# Side-chain replacements in a minibinder against an Ilyobacter ErfK/YbiS/YcfS/YnhG family protein

The target was an ErfK/YbiS/YcfS/YnhG family protein from Ilyobacter, possibly a single domain of it.

Target sequence: MNMKRISTKLTNKFLLIFFIICSAVYADKKIDLVKVDKSSKKMFLMSGNQVIKIYDISLGIDPIGHKGKSGDNKTPEGIYTLDYKNSQSIYYKSIHISYPNEKDKAAAAQKGWDPGGDITIHGQKKGSLSKEEWTEGCIGVTNEEMDEIWELLQLPVTIIIEPR

Starting binder: MEGMTVEELRALVKELKEESDESEPVIAVYALNPYKRKAEEAGSEEERDRAAEEVREIAEEFDLPELADALDDFVAAMRARLARQ

A model of the two together, with the target as the first chain:
Amino acid sequence: MNMKRISTKLTNKFLLIFFIICSAVYADKKIDLVKVDKSSKKMFLMSGNQVIKIYDISLGIDPIGHKGKSGDNKTPEGIYTLDYKNSQSIYYKSIHISYPNEKDKAAAAQKGWDPGGDITIHGQKKGSLSKEEWTEGCIGVTNEEMDEIWELLQLPVTIIIEPR
Amino acid sequence: MEGMTVEELRALVKELKEESDESEPVIAVYALNPYKRKAEEAGSEEERDRAAEEVREIAEEFDLPELADALDDFVAAMRARLARQ
């Protein structure tokens, strides 16, 4: 933004700065979108267009393509919803991703496949000192990262998983 | 923005399709956000259903099936959350 009124900008700048600060205090910092980039193996927590947090994540062993059936070790691609939390996961804590949706179920049924399910964002397997390098299709983070995500997300929240 | 009218949502979607290089999935995610805010503020299931129907009409008008799918998914998650409360 280019302001042309240099000679009187100080007073207006105080009002704009005060309004911006007050707006930031009032701003809903609620995360409204989770974006996963399978190519870079990064997950972004978004509030509007602002990136709030970035995580390095692990994905399914098969990195290419949308999950189509149980056991294919792929992470889903497309738009889903993070719909519920599970504090009693064998991977510490998890947040469920709404795979399979109706489109996924229909596609699997056409091929006679079980689409699978229980795809989550989750922490570390019990007893592990580090995040797994690969999952069976879930999105893996560390336990510390999972705790932060847990506190930042008020479900439901939309997640977009972009293809590799 | 307290509750985007259907006309405002239509204008937003039109602008995103015509003026941006965004992919249809990203357009769908942006277009879904006004519904989410209406749904959080709604006092009844009828109000949420009406807001959802408005978005479905926009999705049909602009041929955005991913928006309709994302909406249905979010509506189901919202209903499940409210049923647990």

All structures and binding outcomes described here were predicted computationally, not measured.

## Trial 1: V26T and K36M

V26T and K36M, both in binder helix 2, gave a large predicted loss against the starting design. Position 26 only grazed target I160 and E162 either way. K36 had hydrogen-bonded to target T158 and the D32 backbone, which methionine could not reproduce. Losing that amine plausibly mattered, though neither replacement was tested alone.

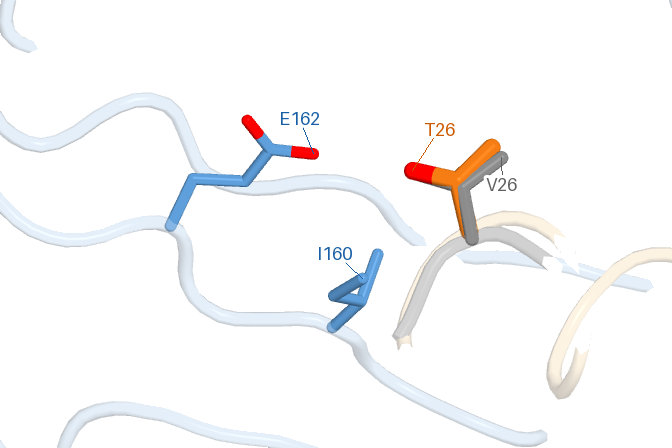
V26T beside target I160 and E162, with the old side chain gray, the new one orange and target residues blue. Here and below, any dashes link polar atoms that lie close in one sampled model; the text follows the consensus of the predictions, so the two can differ.

## Trial 2: N33F and Q85R

Pairing N33F in helix 2 with Q85R at the binder's C-terminus was predicted to destabilize the complex greatly. N33 had lightly touched target D32, while Q85 had no regular partner. A phenyl ring may suit that acidic neighbor poorly, but the variant could not be placed reliably enough to tell.

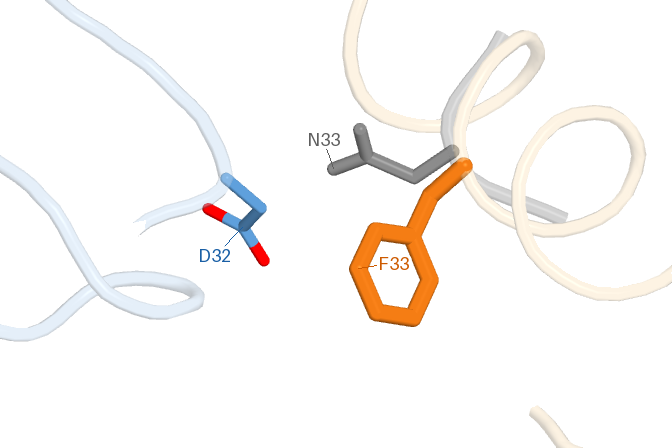
Binder N33F near target D32.

## Trial 3: V26I and R81I

V26I in helix 2 and R81I in helix 4 brought a large predicted gain, and this variant became the current lead. R81 had hydrogen-bonded to the target's L155 backbone and rested against P156. Isoleucine instead packed against L155, a reasonable hydrophobic match, while I26 made no lasting contact.

The binder also shifted: P25 settled onto target I79 and I160, A28 reached I79, and V29 left both. The benefit could have come from either replacement or their combination.

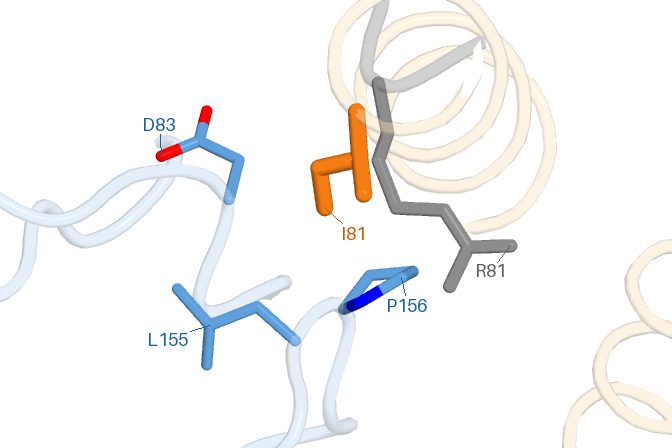
Binder R81I with target D83, L155 and P156.

## Trial 4: A28L and K36R

A large predicted loss followed when A28L and K36R were added to helix 2 of the current lead. Leucine kept alanine's contact with target I79. K36 had been donating hydrogen bonds to the target backbone at Q154 and P156, whereas arginine, in a shifted pose, bonded to the I31 backbone and lay against target K30. Bringing those positive charges together may have hurt, as may the loss of binder P25's packing.

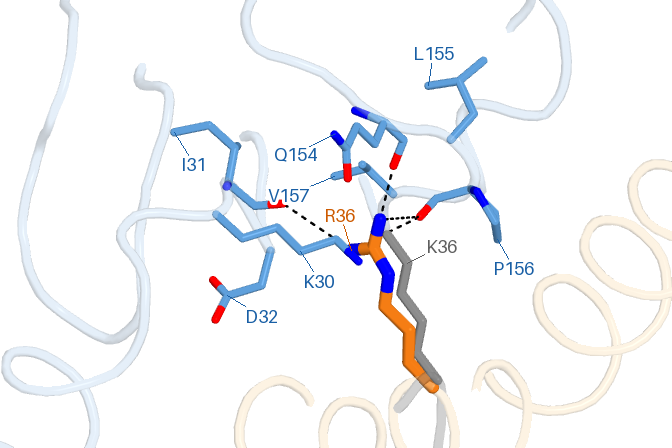
K36R, with the old binder overlaid on the new pose, among target K30, I31, Q154 and P156.

## Trial 5: F74A

On its own, F74A in helix 4 was predicted to destabilize the complex severely. The phenyl ring had covered target T81, P156 and V157, and without it no dependable binding mode emerged. A methyl group was probably too small for this largely nonpolar patch.

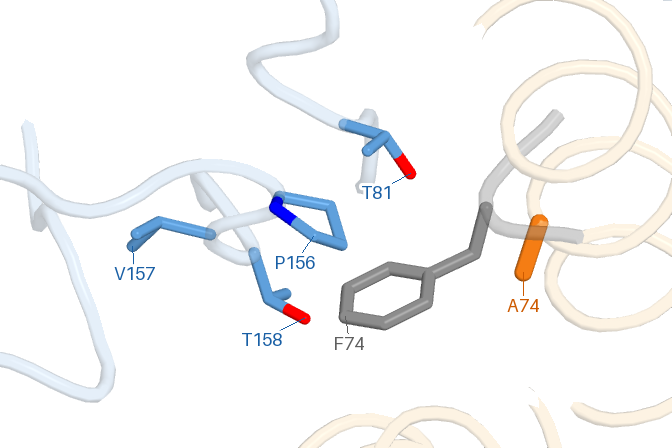
Binder F74A facing target T81, P156, V157 and T158.

## Trial 6: K36W and D73Y

The aromatic replacements K36W in helix 2 and D73Y in helix 4 produced a large predicted loss. D73 had hydrogen-bonded to target S98, while tyrosine lay across T81, D83 and S98 and bonded to D83. Tryptophan found no steady partner. The tyrosine's added contacts may have been outweighed by losing K36's bonds to the target backbone.

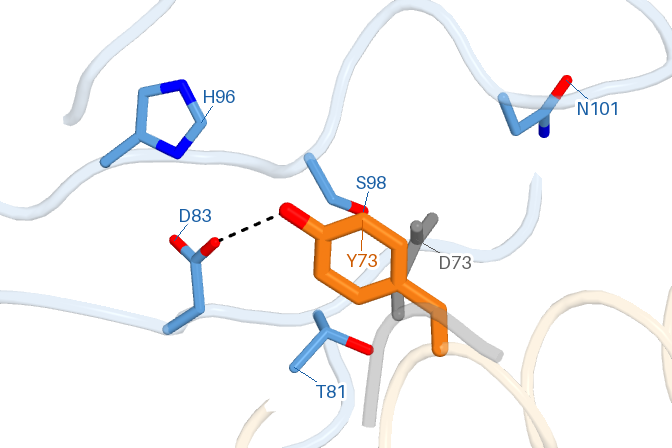
Binder D73Y with target T81, D83, H96, S98 and N101.

## Trial 7: E24V and M78R

E24V in helix 2 together with M78R in helix 4 was predicted to be strongly destabilizing. Valine scarcely reached target I79, which glutamate had leaned on, while arginine preserved methionine's contact with target P156. Elsewhere, binder N33 and K36 lost their backbone hydrogen bonds to target D32 and Q154, respectively, so some of the cost may have been indirect.

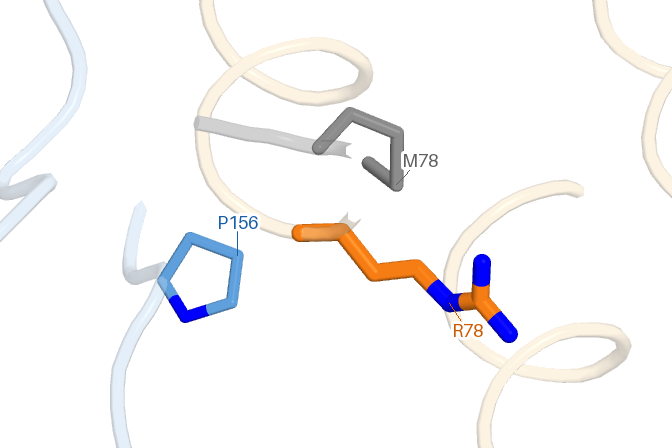
Binder M78R against target P156.

## Trial 8: E40L and E66K

Replacing two glutamates, through E40L in helix 2 and E66K in helix 4, led to a large predicted loss. Position 40 had no consistent target contact before or after. Lysine broke E66's salt bridge with target K103, the binder moved, and its D69 lost contacts with target N101 and K103. Charge reversal was a possible cause, but this pair did not isolate it.

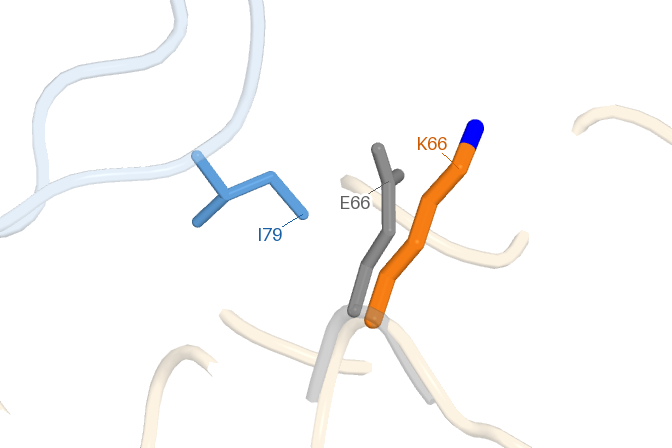
E66K near target I79, with the old binder overlaid on the new pose.

## Trial 9: K36Y and D73K

For K36Y in helix 2 with D73K in helix 4, the prediction was a large loss. Like tryptophan, tyrosine at 36 gave up the bonds to the target's Q154 and P156 backbone without finding a substitute. K73 lay against target T81 and S98 but lacked aspartate's hydrogen bond. The pose changed as well, separating binder N33 from target D32.

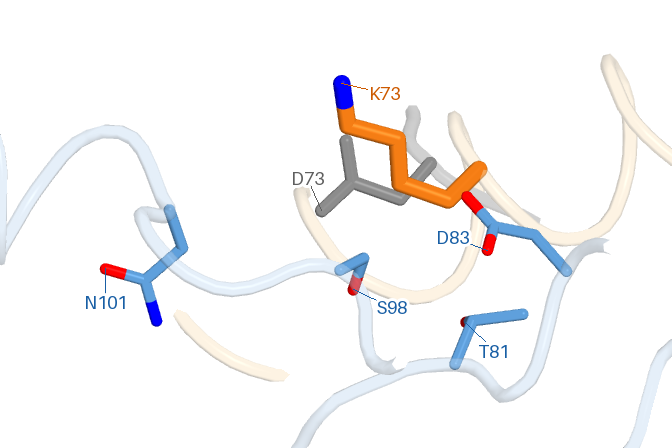
Binder D73K with target T81, D83, S98 and N101.

## Trial 10: V29F

V29F in helix 2 was predicted to destabilize the complex sharply. Phenylalanine retained valine's contact with target L33 and added T158, so the contacts did not explain the result. The ring may simply have been too bulky for the space.

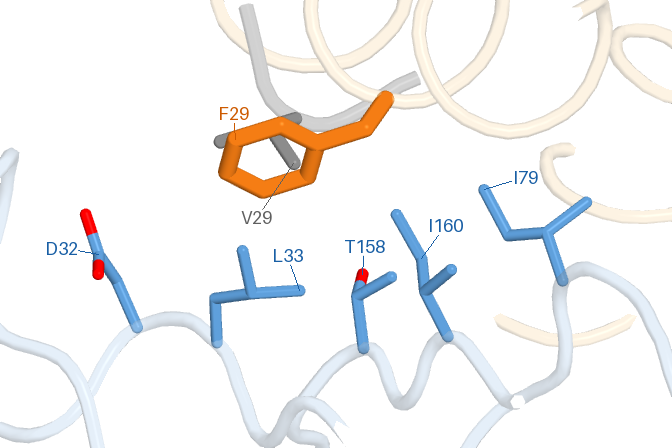
Binder V29F among target D32, L33, I79, T158 and I160.

## Trial 11: D69R

Reversing a helix 4 charge with D69R caused a large predicted loss. Aspartate had sat against target N101 and E102 and accepted a hydrogen bond from the K103 backbone. Arginine lost those contacts and put a positive charge beside K103, suggesting that repulsion compounded the missing bond.

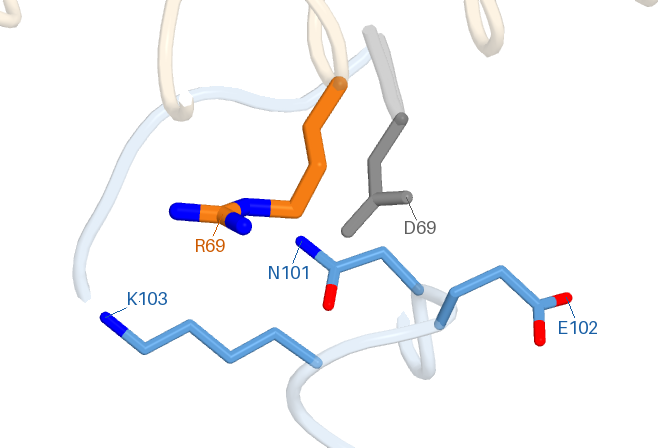
Binder D69R beside target N101, E102 and K103.

## Trial 12: D73E and M78L

D73E and M78L, two conservative replacements in helix 4, were predicted to destabilize the complex considerably. Locally, little seemed amiss: glutamate kept the hydrogen bond to target S98 and added one to T81, and leucine still met target P156. However, binder D69 lost its hold on target N101 and K103, and binder F74 left T81. Disturbed neighbors may explain the large loss.

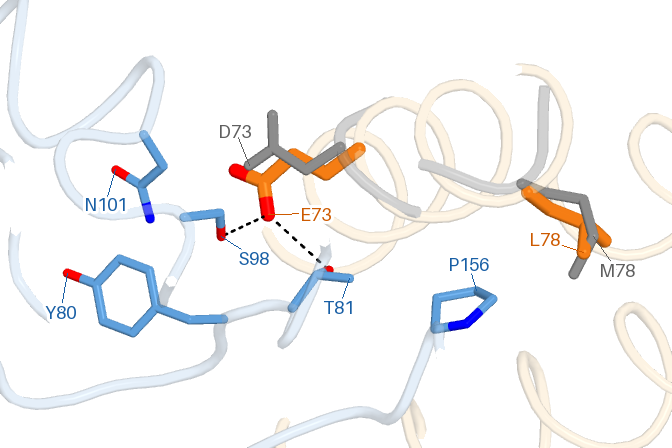
Binder D73E and M78L with target T81, S98 and P156.

## Trial 13: D69S and A70Y

The helix 4 pair D69S and A70Y gave a predicted loss, though a milder one than the preceding losses. Serine merely brushed target E102, abandoning aspartate's contacts along N101 to K103. Tyrosine packed against target I79, which alanine had hardly reached, but binder A28 left I79 and binder D73 left target S98. The new packing apparently did not repay those losses.

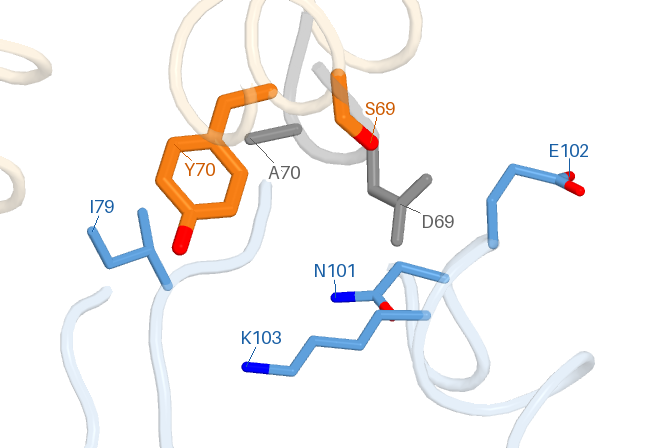
Binder A70Y and D69S with target I79, N101, E102 and K103.

## Trial 14: P25Y

P25Y, early in helix 2, resulted in a large predicted loss. Tyrosine kept proline's contacts with target I79 and I160 and extended to G78 and P163. The binder shifted, however, pulling its A28 off target I79 and its N33 off target D32. The larger side chain probably spoiled the seating of the helix.

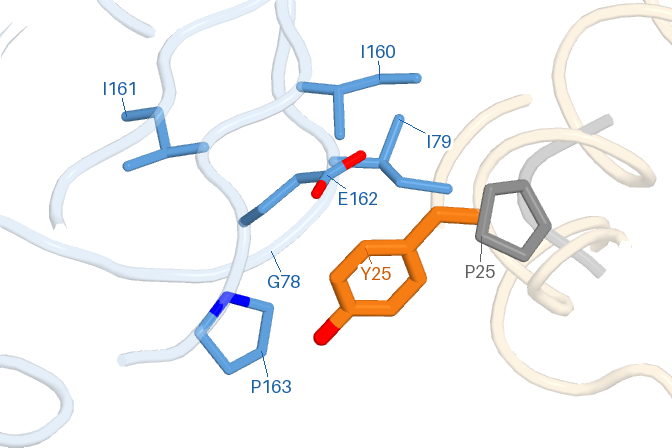
P25Y near target G78, I79, I160 and P163, with the old binder overlaid on the new pose.

## Trial 15: E24F and D73P

E24F in helix 2 and D73P in helix 4 were together predicted to destabilize the complex greatly. E24 had rested on target I79 and D73 had bonded to target S98, but the variant's placement was too uncertain for comparison. Proline lacks a backbone NH and tends to distort the middle of a helix, making D73P a plausible but unproven cause.

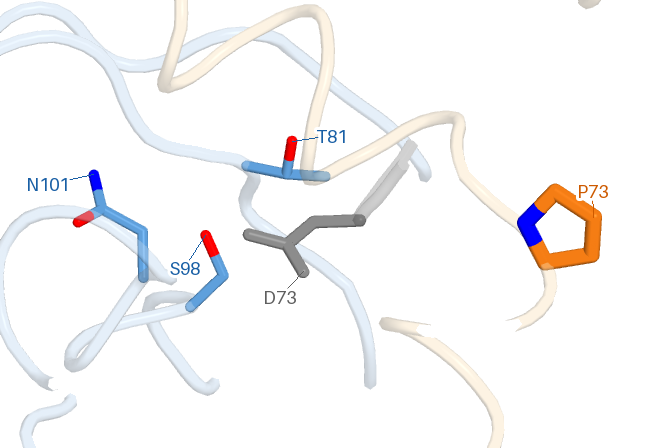
D73P near target T81, S98 and N101, with the variant overlaid on the earlier design's pose.

## Trial 16: P34F

P34F in helix 2 was predicted to stabilize the complex, and it joined V26I and R81I in the current lead. Neither residue at 34 made sustained contact with the target. Elsewhere, binder L32 gained packing against target T158 and binder I81 against P156, while D69 left target N101 and D73 lost its bond to target S98. Removing a proline may have let the helix sit better.

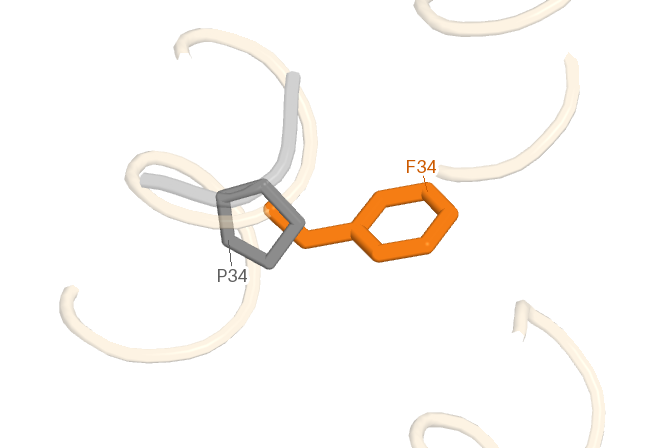
Binder P34F, with no target residue close enough to be drawn.

## Trial 17: V29L and L32A

Against the updated lead, V29L and L32A in helix 2 gave a large predicted loss. V29 had packed against target L33, and L32 against target T158, but the variant had no trustworthy pose. Crowding at 29 would fit the V29F result, although a gap left at 32 was also plausible.

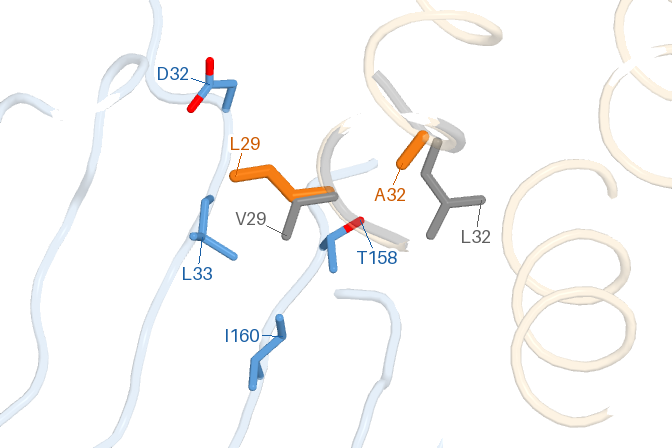
V29L and L32A near target D32, L33, T158 and I160, with the variant overlaid on the earlier design's pose.

## Trial 18: E66K and I81V

E66K and I81V in helix 4 left predicted stability essentially unchanged, and the current lead was retained. The salt bridge to target K103 disappeared, and the shorter valine only skimmed target L155 and P156, where isoleucine had packed. The contacts did not explain this tolerance, which also cautioned against blaming trial 8 on E66K alone.

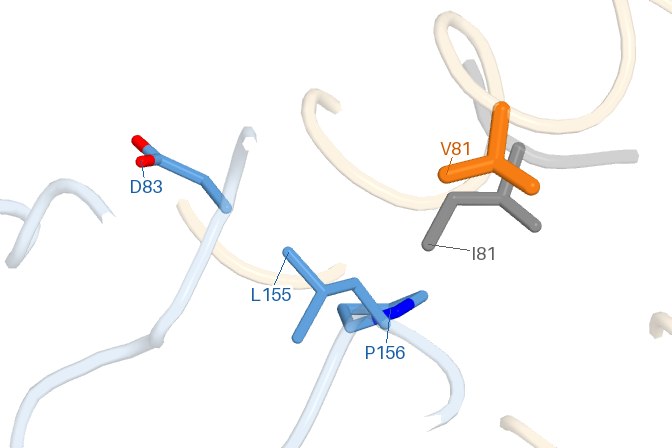
Binder I81V with target D83, L155 and P156.

## The final design and what the target wants

The best design carried V26I, P34F and R81I, a large predicted gain over the start.

Final binder: MEGMTVEELRALVKELKEESDESEPIIAVYALNFYKRKAEEAGSEEERDRAAEEVREIAEEFDLPELADALDDFVAAMRAILARQ

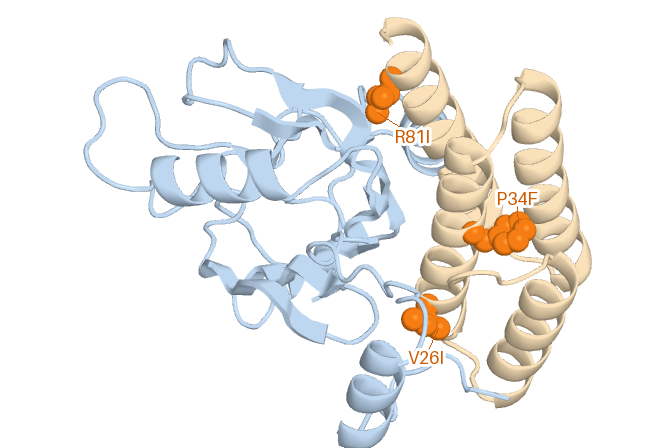
The final complex, with the target pale blue, the binder pale orange and side chains that differ from the start as orange spheres.

The predictions favored a hydrophobic face on binder helix 4, with F74, A77, M78 and I81 gathered around target P156. F74 had the clearest individual support, while valine at 81 was tolerated alongside E66K. Toward target S98 and K103, the best design kept aspartates at 73 and 69, and arginine at 69 was disfavored. Binder E66's salt bridge appeared dispensable in the final background.

On helix 2, the predictions favored compact P25 and A28 against target I79, V29 against target L33, and L32 against target T158. Binder N33 and K36 supplied hydrogen bonds to the target backbone, at D32 and at Q154 and P156, respectively. Every variant replacing either fared much worse, although each carried a second replacement.

The modelled results argued against aromatic bulk at binder positions 25 and 29, positive charges pressed against target K30 or K103, and probably proline in the middle of either helix. Extra contacts at one position were a poor guide to predicted stability, which seemed to depend more on how both helices sat together.